# Designing a minibinder against a MarR family regulator

A phenylalanine, the second of an adjacent pair, sits in a loop near the end of the target, a MarR family transcriptional regulator from the DPANN group. The site around it is mostly helical, mixing leucines and a tyrosine with lysines and arginines.

Target sequence: MSGSDSIKEANNIIDYLDHLKDEIREELDDHLESINENTEEIAIQNSAVSEIDNRLNKLEEKMDRIHFMFKQLIAKSLISVELSKKEQQVFLILYTHDGFLGMEGLSPKANLSRSAVEDALVSLMDKGIPIEREIIDKDVYFRLNQDFRLRQAKDSIVRIDPDVKRQFQNTLLRKFFQSET

Starting binder, 92 residues: SSSRESAAELLERLKRAFGNKAESDDPDELRDVAEEIVEILRERADEEDVSAFEEKYEEIKSNGDDDVEELKDLIFDLGIVARIALEDDESQ

Predicted structure:
């Protein structure tokens, strides 16, 4: 090869590589711009998510206040509560028992299956009956709120059928002589 | 009496009142039980609460015929209030 031809070919390759370098630099600059735009969009989305989270927390607080007000209306005897026969049986056991009861205590006393007692407890709580819960060694225990027990005795907020109430009269008498377990 | 009974003494009075009398179908025995519990509540409960039960008792008496079932219902609720009042003292 002549030295003149080799110099021309080297110059052509250098020009091509400079052009390719400029094309790659331009494409890298475009990617950087896109990354910056995506980063800004992610920041806007994070701010929107944070606002939604704040609104959800406020809604939860409002729901808690409404639920508390509903329970207060029942406790003050401003509204009455209607219960099914099964719900009345579970309610009376809680009403007459001092302290907390687990499912092993509730199911036999109500003469109901475990699932039927669970359904009754959920329904009682949904209706605003203030049932307190305590968890001991993975078992859940239930008690009727003491202020509500007093209000029930005074004002009959929960209507109980006389035949259901009669079934539990002997149970009440025994509770006056029992120690806490 | 001029002095306030202890929670243990009141519990013993409740046990005697509830013994064989509260399961009776004799309205005179049921009235005795109800009156004893009301007296215990006068010593421990708020006057407003006691007055509510005294009104219920007088309504039952004024009906002319003492209904055994109404007296048992009253005693049922009185027993709950009495147990609450004594439970507070015993936890002291």
């Amino acid at each position: 090869m002549s030295g003149s031809d080799s110099i021309k070919e080297a110059n052509n390759i250098i020009d091509y590589l400079d052009h390719l370098k400029d094309e790659i630099r331009e494409e890298l600059d475009d990617h950087l711009e896109s990354i910056n735009e995506n980063t800004e969009e992610i920041a806007i989305q994070n701010s929107a998510v944070s606002e939604i989270d704040n609104r959800l927390n406020k809604l939860e607080e409002k729901m808690d206040r409404i639920h508390f007000m509903f329970k207060q209306l029942i406790a003050k005897s401003l509204i009455s509560v209607e219960l099914s026969k099964k719900e009345q049986q579970v309610f009376l056991i809680l009403y007459t028992h001092d302290g907390f009861l687990g499912m092993e205590g509730l199911s036999p006393k109500a003469n109901l299956s475990r699932s039927a007692v669970e359904d009754a407890l959920v329904s009682l709580m949904d209706k605003g009956i203030p049932i307190e819960r305590e968890i001991i060694d993975k078992d859940v225990y239930f008690r009727l709120n003491q202020d509500f027990r007093l209000r029930q005795a005074k004002d009959s907020i929960v209507r109980i059928d006389p035949d259901v109430k009669r079934q539990f009269q002997n149970t009440l008498l025994r509770k006056f002589f029992q120690s806490e377990t | 009496s001029s002095s306030r009974e202890s929670a243990a003494e009141l519990l013993e009075r409740l046990k005697r009142a509830f013994g064989n009398k509260a399961e009776s179908d004799d309205p005179d025995e049921l009235r005795d039980v109800a009156e004893e519990i009301v007296e215990i509540l006068r010593e421990r409960a708020d006057e407003e609460d006691v007055s509510a039960f005294e009104e219920k008792y007088e309504e039952i008496k004024s009906n002319g015929d003492d209904d055994v079932e109404e007296l048992k219902d009253l005693i049922f609720d009185l027993g709950i209030v009495a147990r609450i009042a004594l439970e507070d003292d015993e936890s002291q």

That phenylalanine is the target's Phe177. The starting binder approaches it with helix 1, places helix 3 beside the target's Lys154, and lays helix 4 across the site. Below, residues numbered under 90 are the binder's and higher numbers are the target's.

All structures and binding outcomes here are computed, not measured. Each variant is built on and compared with the current lead, the best design so far, initially the starting binder.

## A22F+D73V

What does A22F+D73V do to affinity for the target?

Result: Predicted affinity decreases. In a binder loop, Phe22 reaches the target's Leu173 and Arg174, where alanine has no steady contact. On helix 4, Val73 touches Lys165 as aspartate does, but Phe76 loses that lysine. Removing negative charge beside Lys165 may outweigh the added packing. Neither change is kept.

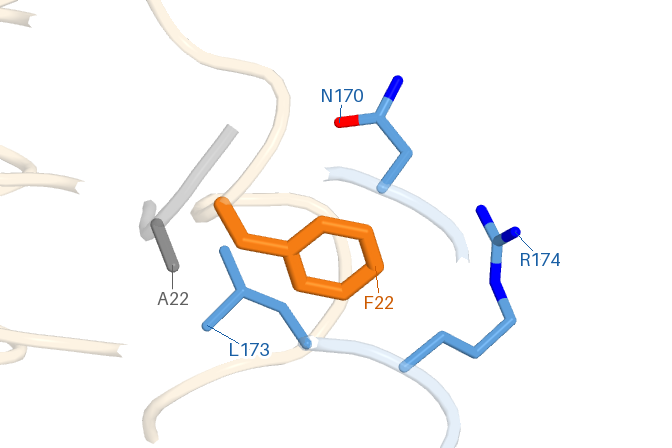
A22F near the target's Asn170, Leu173 and Arg174, with the old side chain gray, the new one orange and target residues blue. These views use one predicted model apiece and draw its polar contacts as dashes; a bond that most other predictions lack is treated as absent in the text.

## D49E+F53L

Does D49E+F53L damage binding?

Result: It does; predicted binding suffers badly. In the current lead's helix 3, Asp49 forms a salt bridge with the target's Lys154, and Phe53 rests against Ala153 and Lys154. The variant cannot be placed reliably. A longer acid or the loss of the flat ring could spoil this fit.

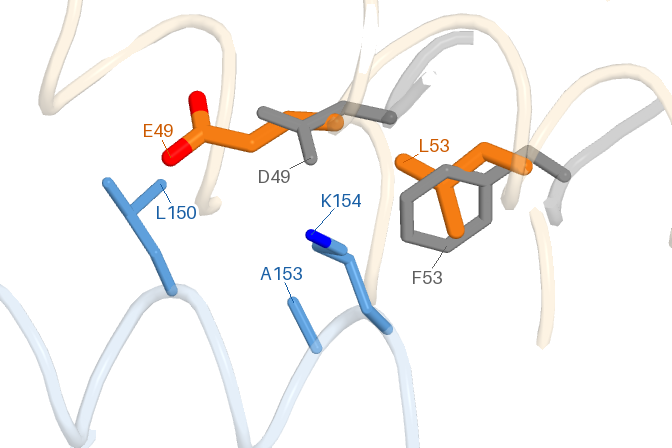
D49E+F53L with the target's Leu150, Ala153 and Lys154.

## E69Q+D77V

Does E69Q+D77V help, hurt, or make no difference?

Result: It hurts predicted binding. Both changes remove acids from helix 4: Glu69 pairs with the target's Arg166, while Asp77 pairs with Lys165, hydrogen-bonds to Tyr95 and touches Ala153. The variant's position is uncertain, but losing negative charge opposite these basic residues is a plausible cost.

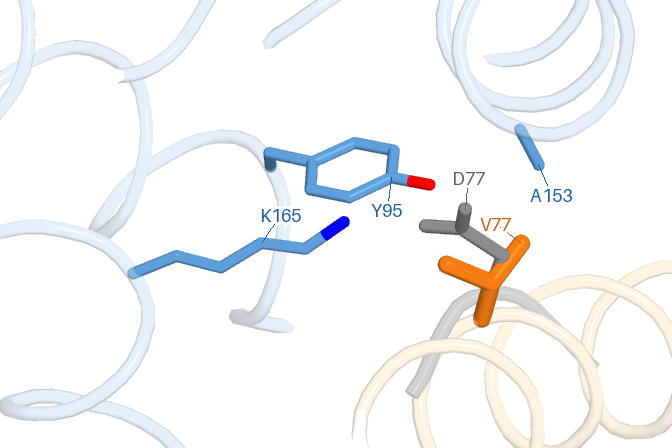
D77V laid onto the earlier design's pose, with the target's Tyr95, Ala153 and Lys165.

## D49E+D73E

How would D49E+D73E alter the interaction?

Result: It is expected to weaken it. Asp49 and Asp73 lie against the target's Lys154 and Lys165, respectively. Glutamate keeps the charge and adds one carbon, yet no dependable binding arrangement emerges. This suggests that reach matters at one or both positions.

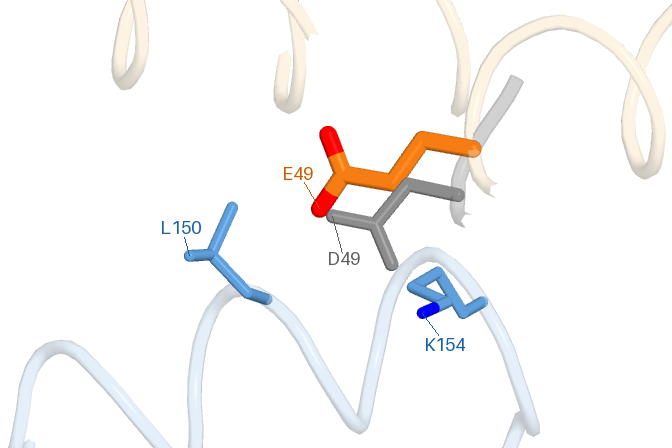
D49E beside the target's Leu150 and Lys154.

## E23V+E87R

What effect does E23V+E87R have on affinity?

Result: No discernible effect is predicted. Loop residue 23 trades the target's Leu173 for Asn170. On helix 4, Glu87 sits near the like-charged Asp98 and hydrogen-bonds to Gln146; Arg87 lies against Asp98 but gives up that bond. Relieved repulsion may offset the loss. The current lead stays.

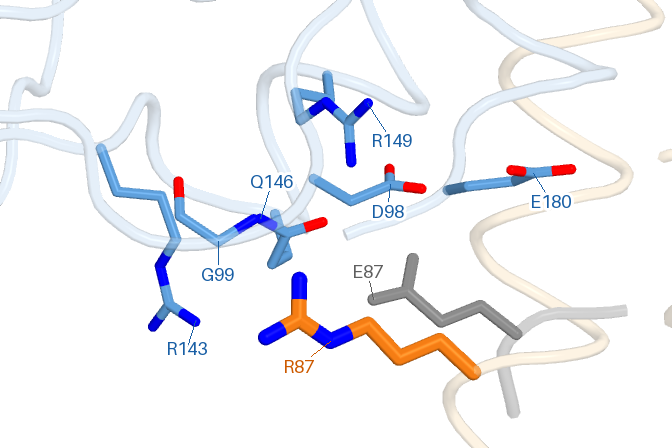
E87R among the target's Asp98, Arg143, Gln146 and Arg149.

## F18L+K72R

Is F18L+K72R harmful to binding?

Result: It isn't; modelled binding is stable. Phe18 on helix 1 contacts the target's Leu173, Phe176 and Phe177, whereas the smaller leucine keeps only Phe177. Position 72 on helix 4 just grazes Gln169 as either lysine or arginine. The ring's wider coverage seems dispensable here, but the variant is not adopted.

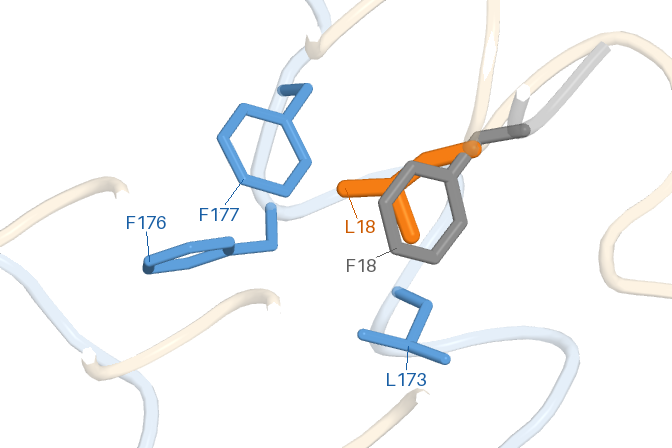
F18L with the target's Leu173, Phe176 and Phe177.

## K15W+I75R

Is K15W+I75R helpful, harmful, or neutral?

Result: It is predicted to be very harmful. Lys15 on helix 1 leans on the target's Phe177, while Ile75 on helix 4 has no lasting target contact. The variant finds no convincing placement. Tryptophan might crowd Phe177, or arginine might disturb the binder's own packing.

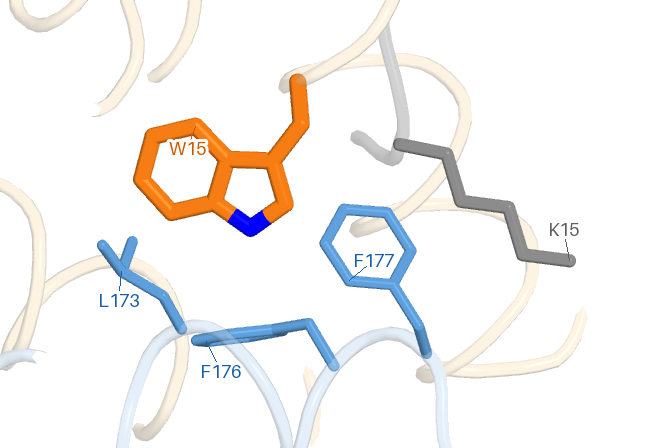
K15W laid onto the earlier design's pose, with the target's Leu173, Phe176 and Phe177.

## A52F+I80V

How would the interaction respond to A52F+I80V?

Result: It would strengthen greatly, according to the prediction. On helix 3, Phe52 meets the target's Lys154, which alanine does not steadily reach; an aromatic ring suits lysine's hydrocarbon stem. On helix 4, the smaller Val80 keeps Tyr95 and Thr96 but releases Leu172.

Meanwhile, Asp49 stops packing against Lys154, though their salt bridge remains, and Lys56 loses its hydrogen bonds to the backbone of Ala153 and Lys154. The helices may seat better overall, but neither change can be credited alone. This variant becomes the current lead.

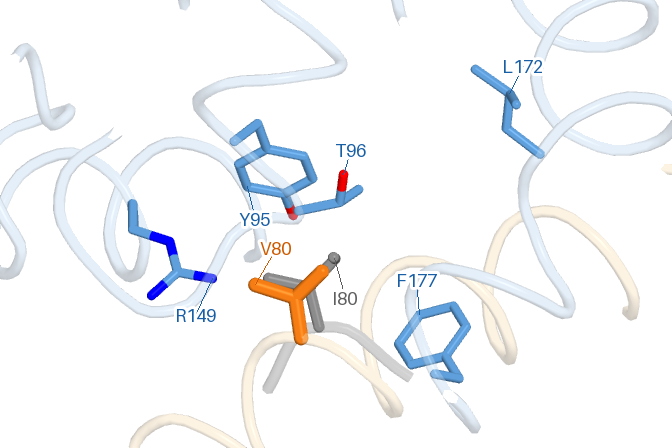
I80V with the target's Tyr95, Thr96, Arg149, Leu172 and Phe177.

## S3A+E69D

Does affinity shift with S3A+E69D?

Result: Computed affinity is essentially unchanged. Position 3, in the binder's opening loop, stays clear of the target. Glu69 has no steady partner in the current lead, whereas Asp69 pairs with the target's Arg166. Asp73 exchanges its Lys165 salt bridge for a hydrogen bond to Gln169, and Phe76 gains Leu172. These shifts may cancel, and neither change is kept.

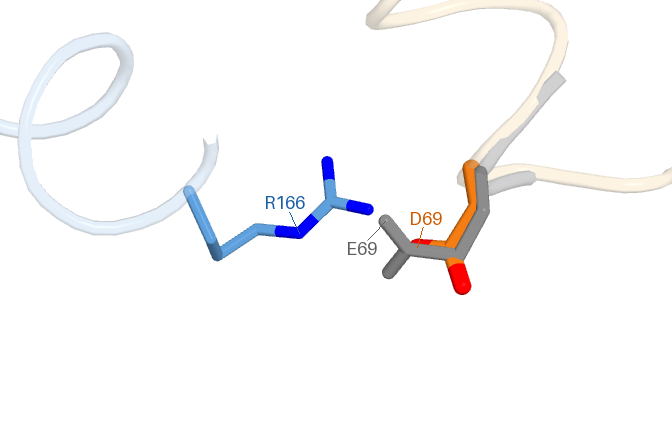
E69D beside the target's Arg166.

## G79W+R83P

Does binding suffer with G79W+R83P?

Result: It does, severely, in the prediction. On helix 4, Gly79 only brushes the target's Phe177, while Trp79 packs against both Phe176 and Phe177. Arg83 touches Phe177 and forms a salt bridge with Asp98; Pro83 merely skims Asp98. Proline lacks the backbone hydrogen a helix needs, so distortion may be responsible, as may tryptophan's bulk.

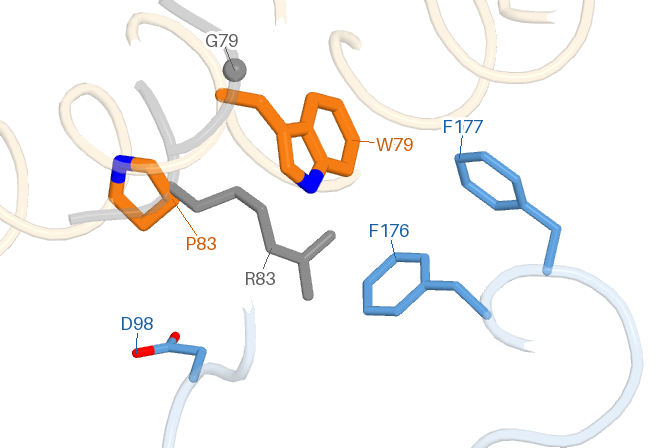
G79W+R83P with the target's Asp98, Phe176 and Phe177.

## D73S+V81H

Does D73S+V81H help or hurt, if either?

Result: It hurts predicted binding sharply. Serine removes the charge that pairs Asp73 with the target's Lys165. Histidine puts a larger, polar ring where Val81, also on helix 4, meets Leu150. Either could be a mismatch, but the variant's placement is too uncertain to say.

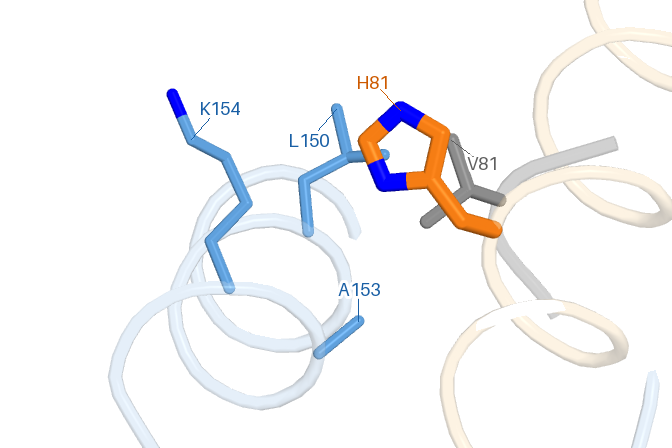
V81H with the target's Leu150, Ala153 and Lys154.

## E23D+F53Y

What would E23D+F53Y do to the interaction?

Result: It is predicted to weaken it. In the current lead, Glu23 forms a salt bridge with the target's Arg174; the shorter Asp23 holds no steady contact. Tyr53 only grazes Ala153 and Lys154, where phenylalanine packs, and Asp49 loses Leu150. Since the earlier variant with Val23 is tolerated, tyrosine's added hydroxyl is a reasonable suspect, though an unproven one.

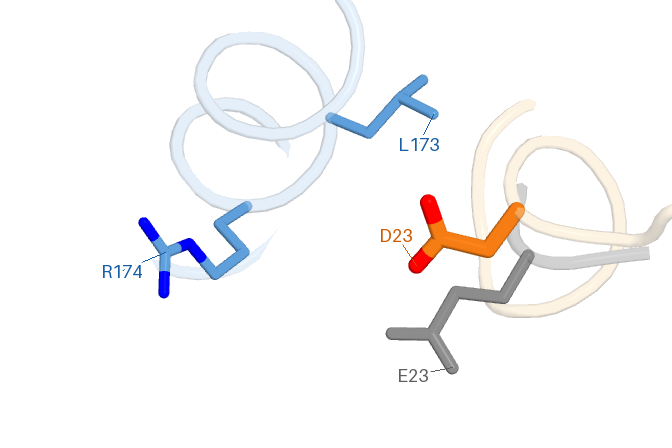
E23D near the target's Leu173 and Arg174.

## D49Y+D73Y

How does D49Y+D73Y affect affinity?

Result: Predicted affinity falls steeply. Tyr49 lies against the target's Leu150 and Lys154, and Tyr73 against Lys165 and Gln169, but the aspartates' salt bridges disappear. Although Glu48 takes up pairing with Lys154, Phe53 loses that lysine and Phe76 loses Lys165 and Phe168. Bulky rings appear to be poor substitutes for short acids here.

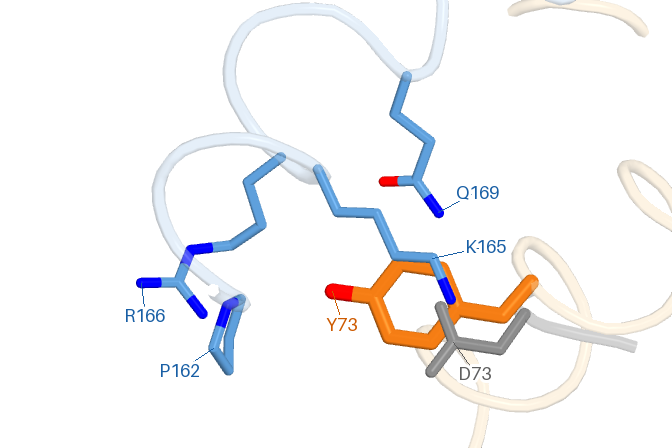
D73Y with the target's Pro162, Lys165, Arg166 and Gln169.

## F76M+R83Q

Does F76M+R83Q impair binding?

Result: It doesn't; predicted binding improves. On helix 4, Met76 retains the target's Thr96, Gln169 and Leu173 and adds Leu172, giving up the ring's contacts with Leu92, Tyr95, Lys165 and Phe168. Gln83 loses the Asp98 salt bridge but still touches Asp98 and Phe177, adds Phe176, and hydrogen-bonds to Arg149.

The binder's Leu11 and Leu14 also reach Phe177, and Lys72 meets Gln169. Flexible methionine may allow a closer fit, while neutral glutamine may suit a spot flanked by opposite charges. Both changes enter the current lead.

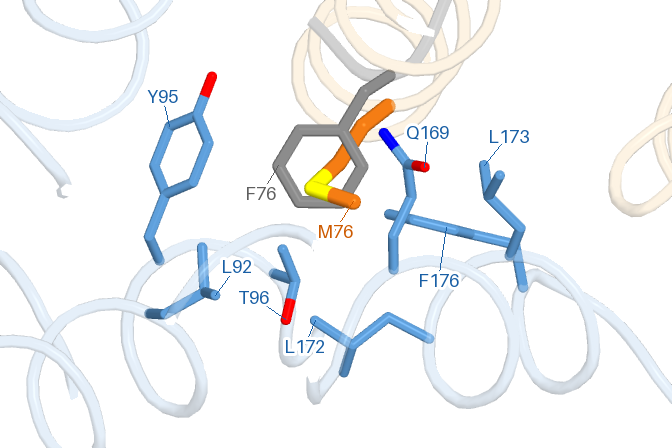
F76M among the target's Leu92, Tyr95, Thr96, Gln169, Leu172 and Leu173.

## S3A+I84V

Is S3A+I84V a gain, a loss, or neutral?

Result: It is neutral in the prediction. Position 3 again makes no steady contact. Ile84 on helix 4 rests on the target's Arg149 and Leu150, whereas the shorter valine only skims Gln146 and Arg149. The lost packing apparently matters little, and the current lead stands.

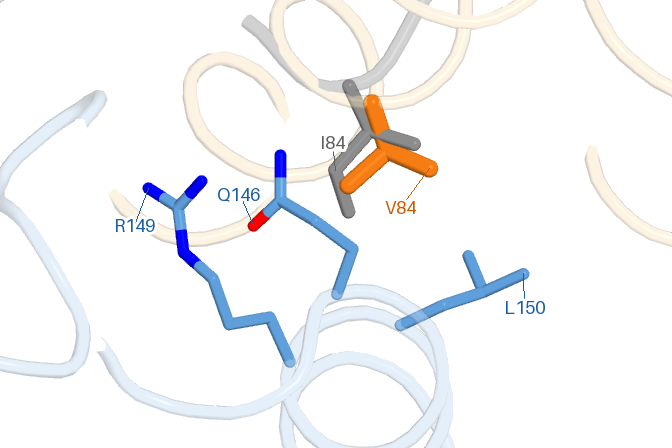
I84V with the target's Gln146, Arg149 and Leu150.

## What does this target want?

The best design carries A52F+F76M+I80V+R83Q. Its interface is confidently modelled, and it is predicted to bind far better than the starting binder.

Final sequence: SSSRESAAELLERLKRAFGNKAESDDPDELRDVAEEIVEILRERADEEDVSFFEEKYEEIKSNGDDDVEELKDLIMDLGVVAQIALEDDESQ

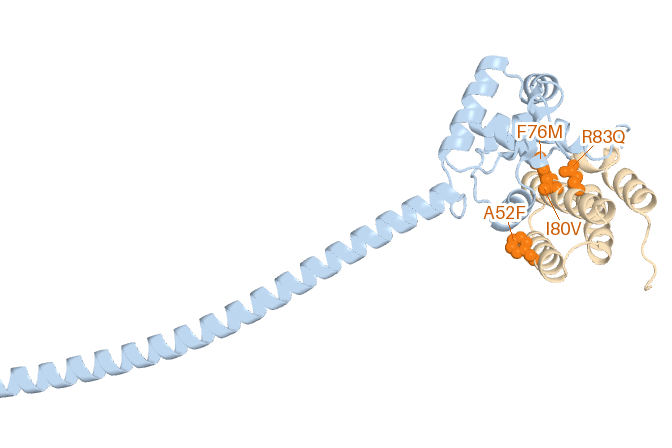
The final complex, with the target pale blue, the binder pale orange and side chains that differ from the start as orange spheres.

Because every variant pairs changes, preferences at single positions remain inferences. Along helix 4, the predictions favor modest nonpolar side chains: Met76 against the target's Thr96, Leu172 and Leu173, Val80 against Tyr95, and Val81 against Leu150. Neutral, polar Gln83 suits the spot between Asp98 and Arg149.

Around the target's Lys154, they favor phenylalanines at binder positions 52 and 53 and a short acid at 49. Asp73 facing Lys165 and Asp77 bonding to Tyr95 also look worth keeping. The target's Phe177 is covered by the binder's Leu11, Leu14, Lys15 and Phe18, while positions 18, 84 and 87 show some tolerance.

The predictions disfavor lengthening or neutralizing the aspartates at 49 and 73, and caution against tryptophan at 15 or 79, arginine at 75, histidine at 81 and proline at 83. They favor matched size and charge over simply adding contacts.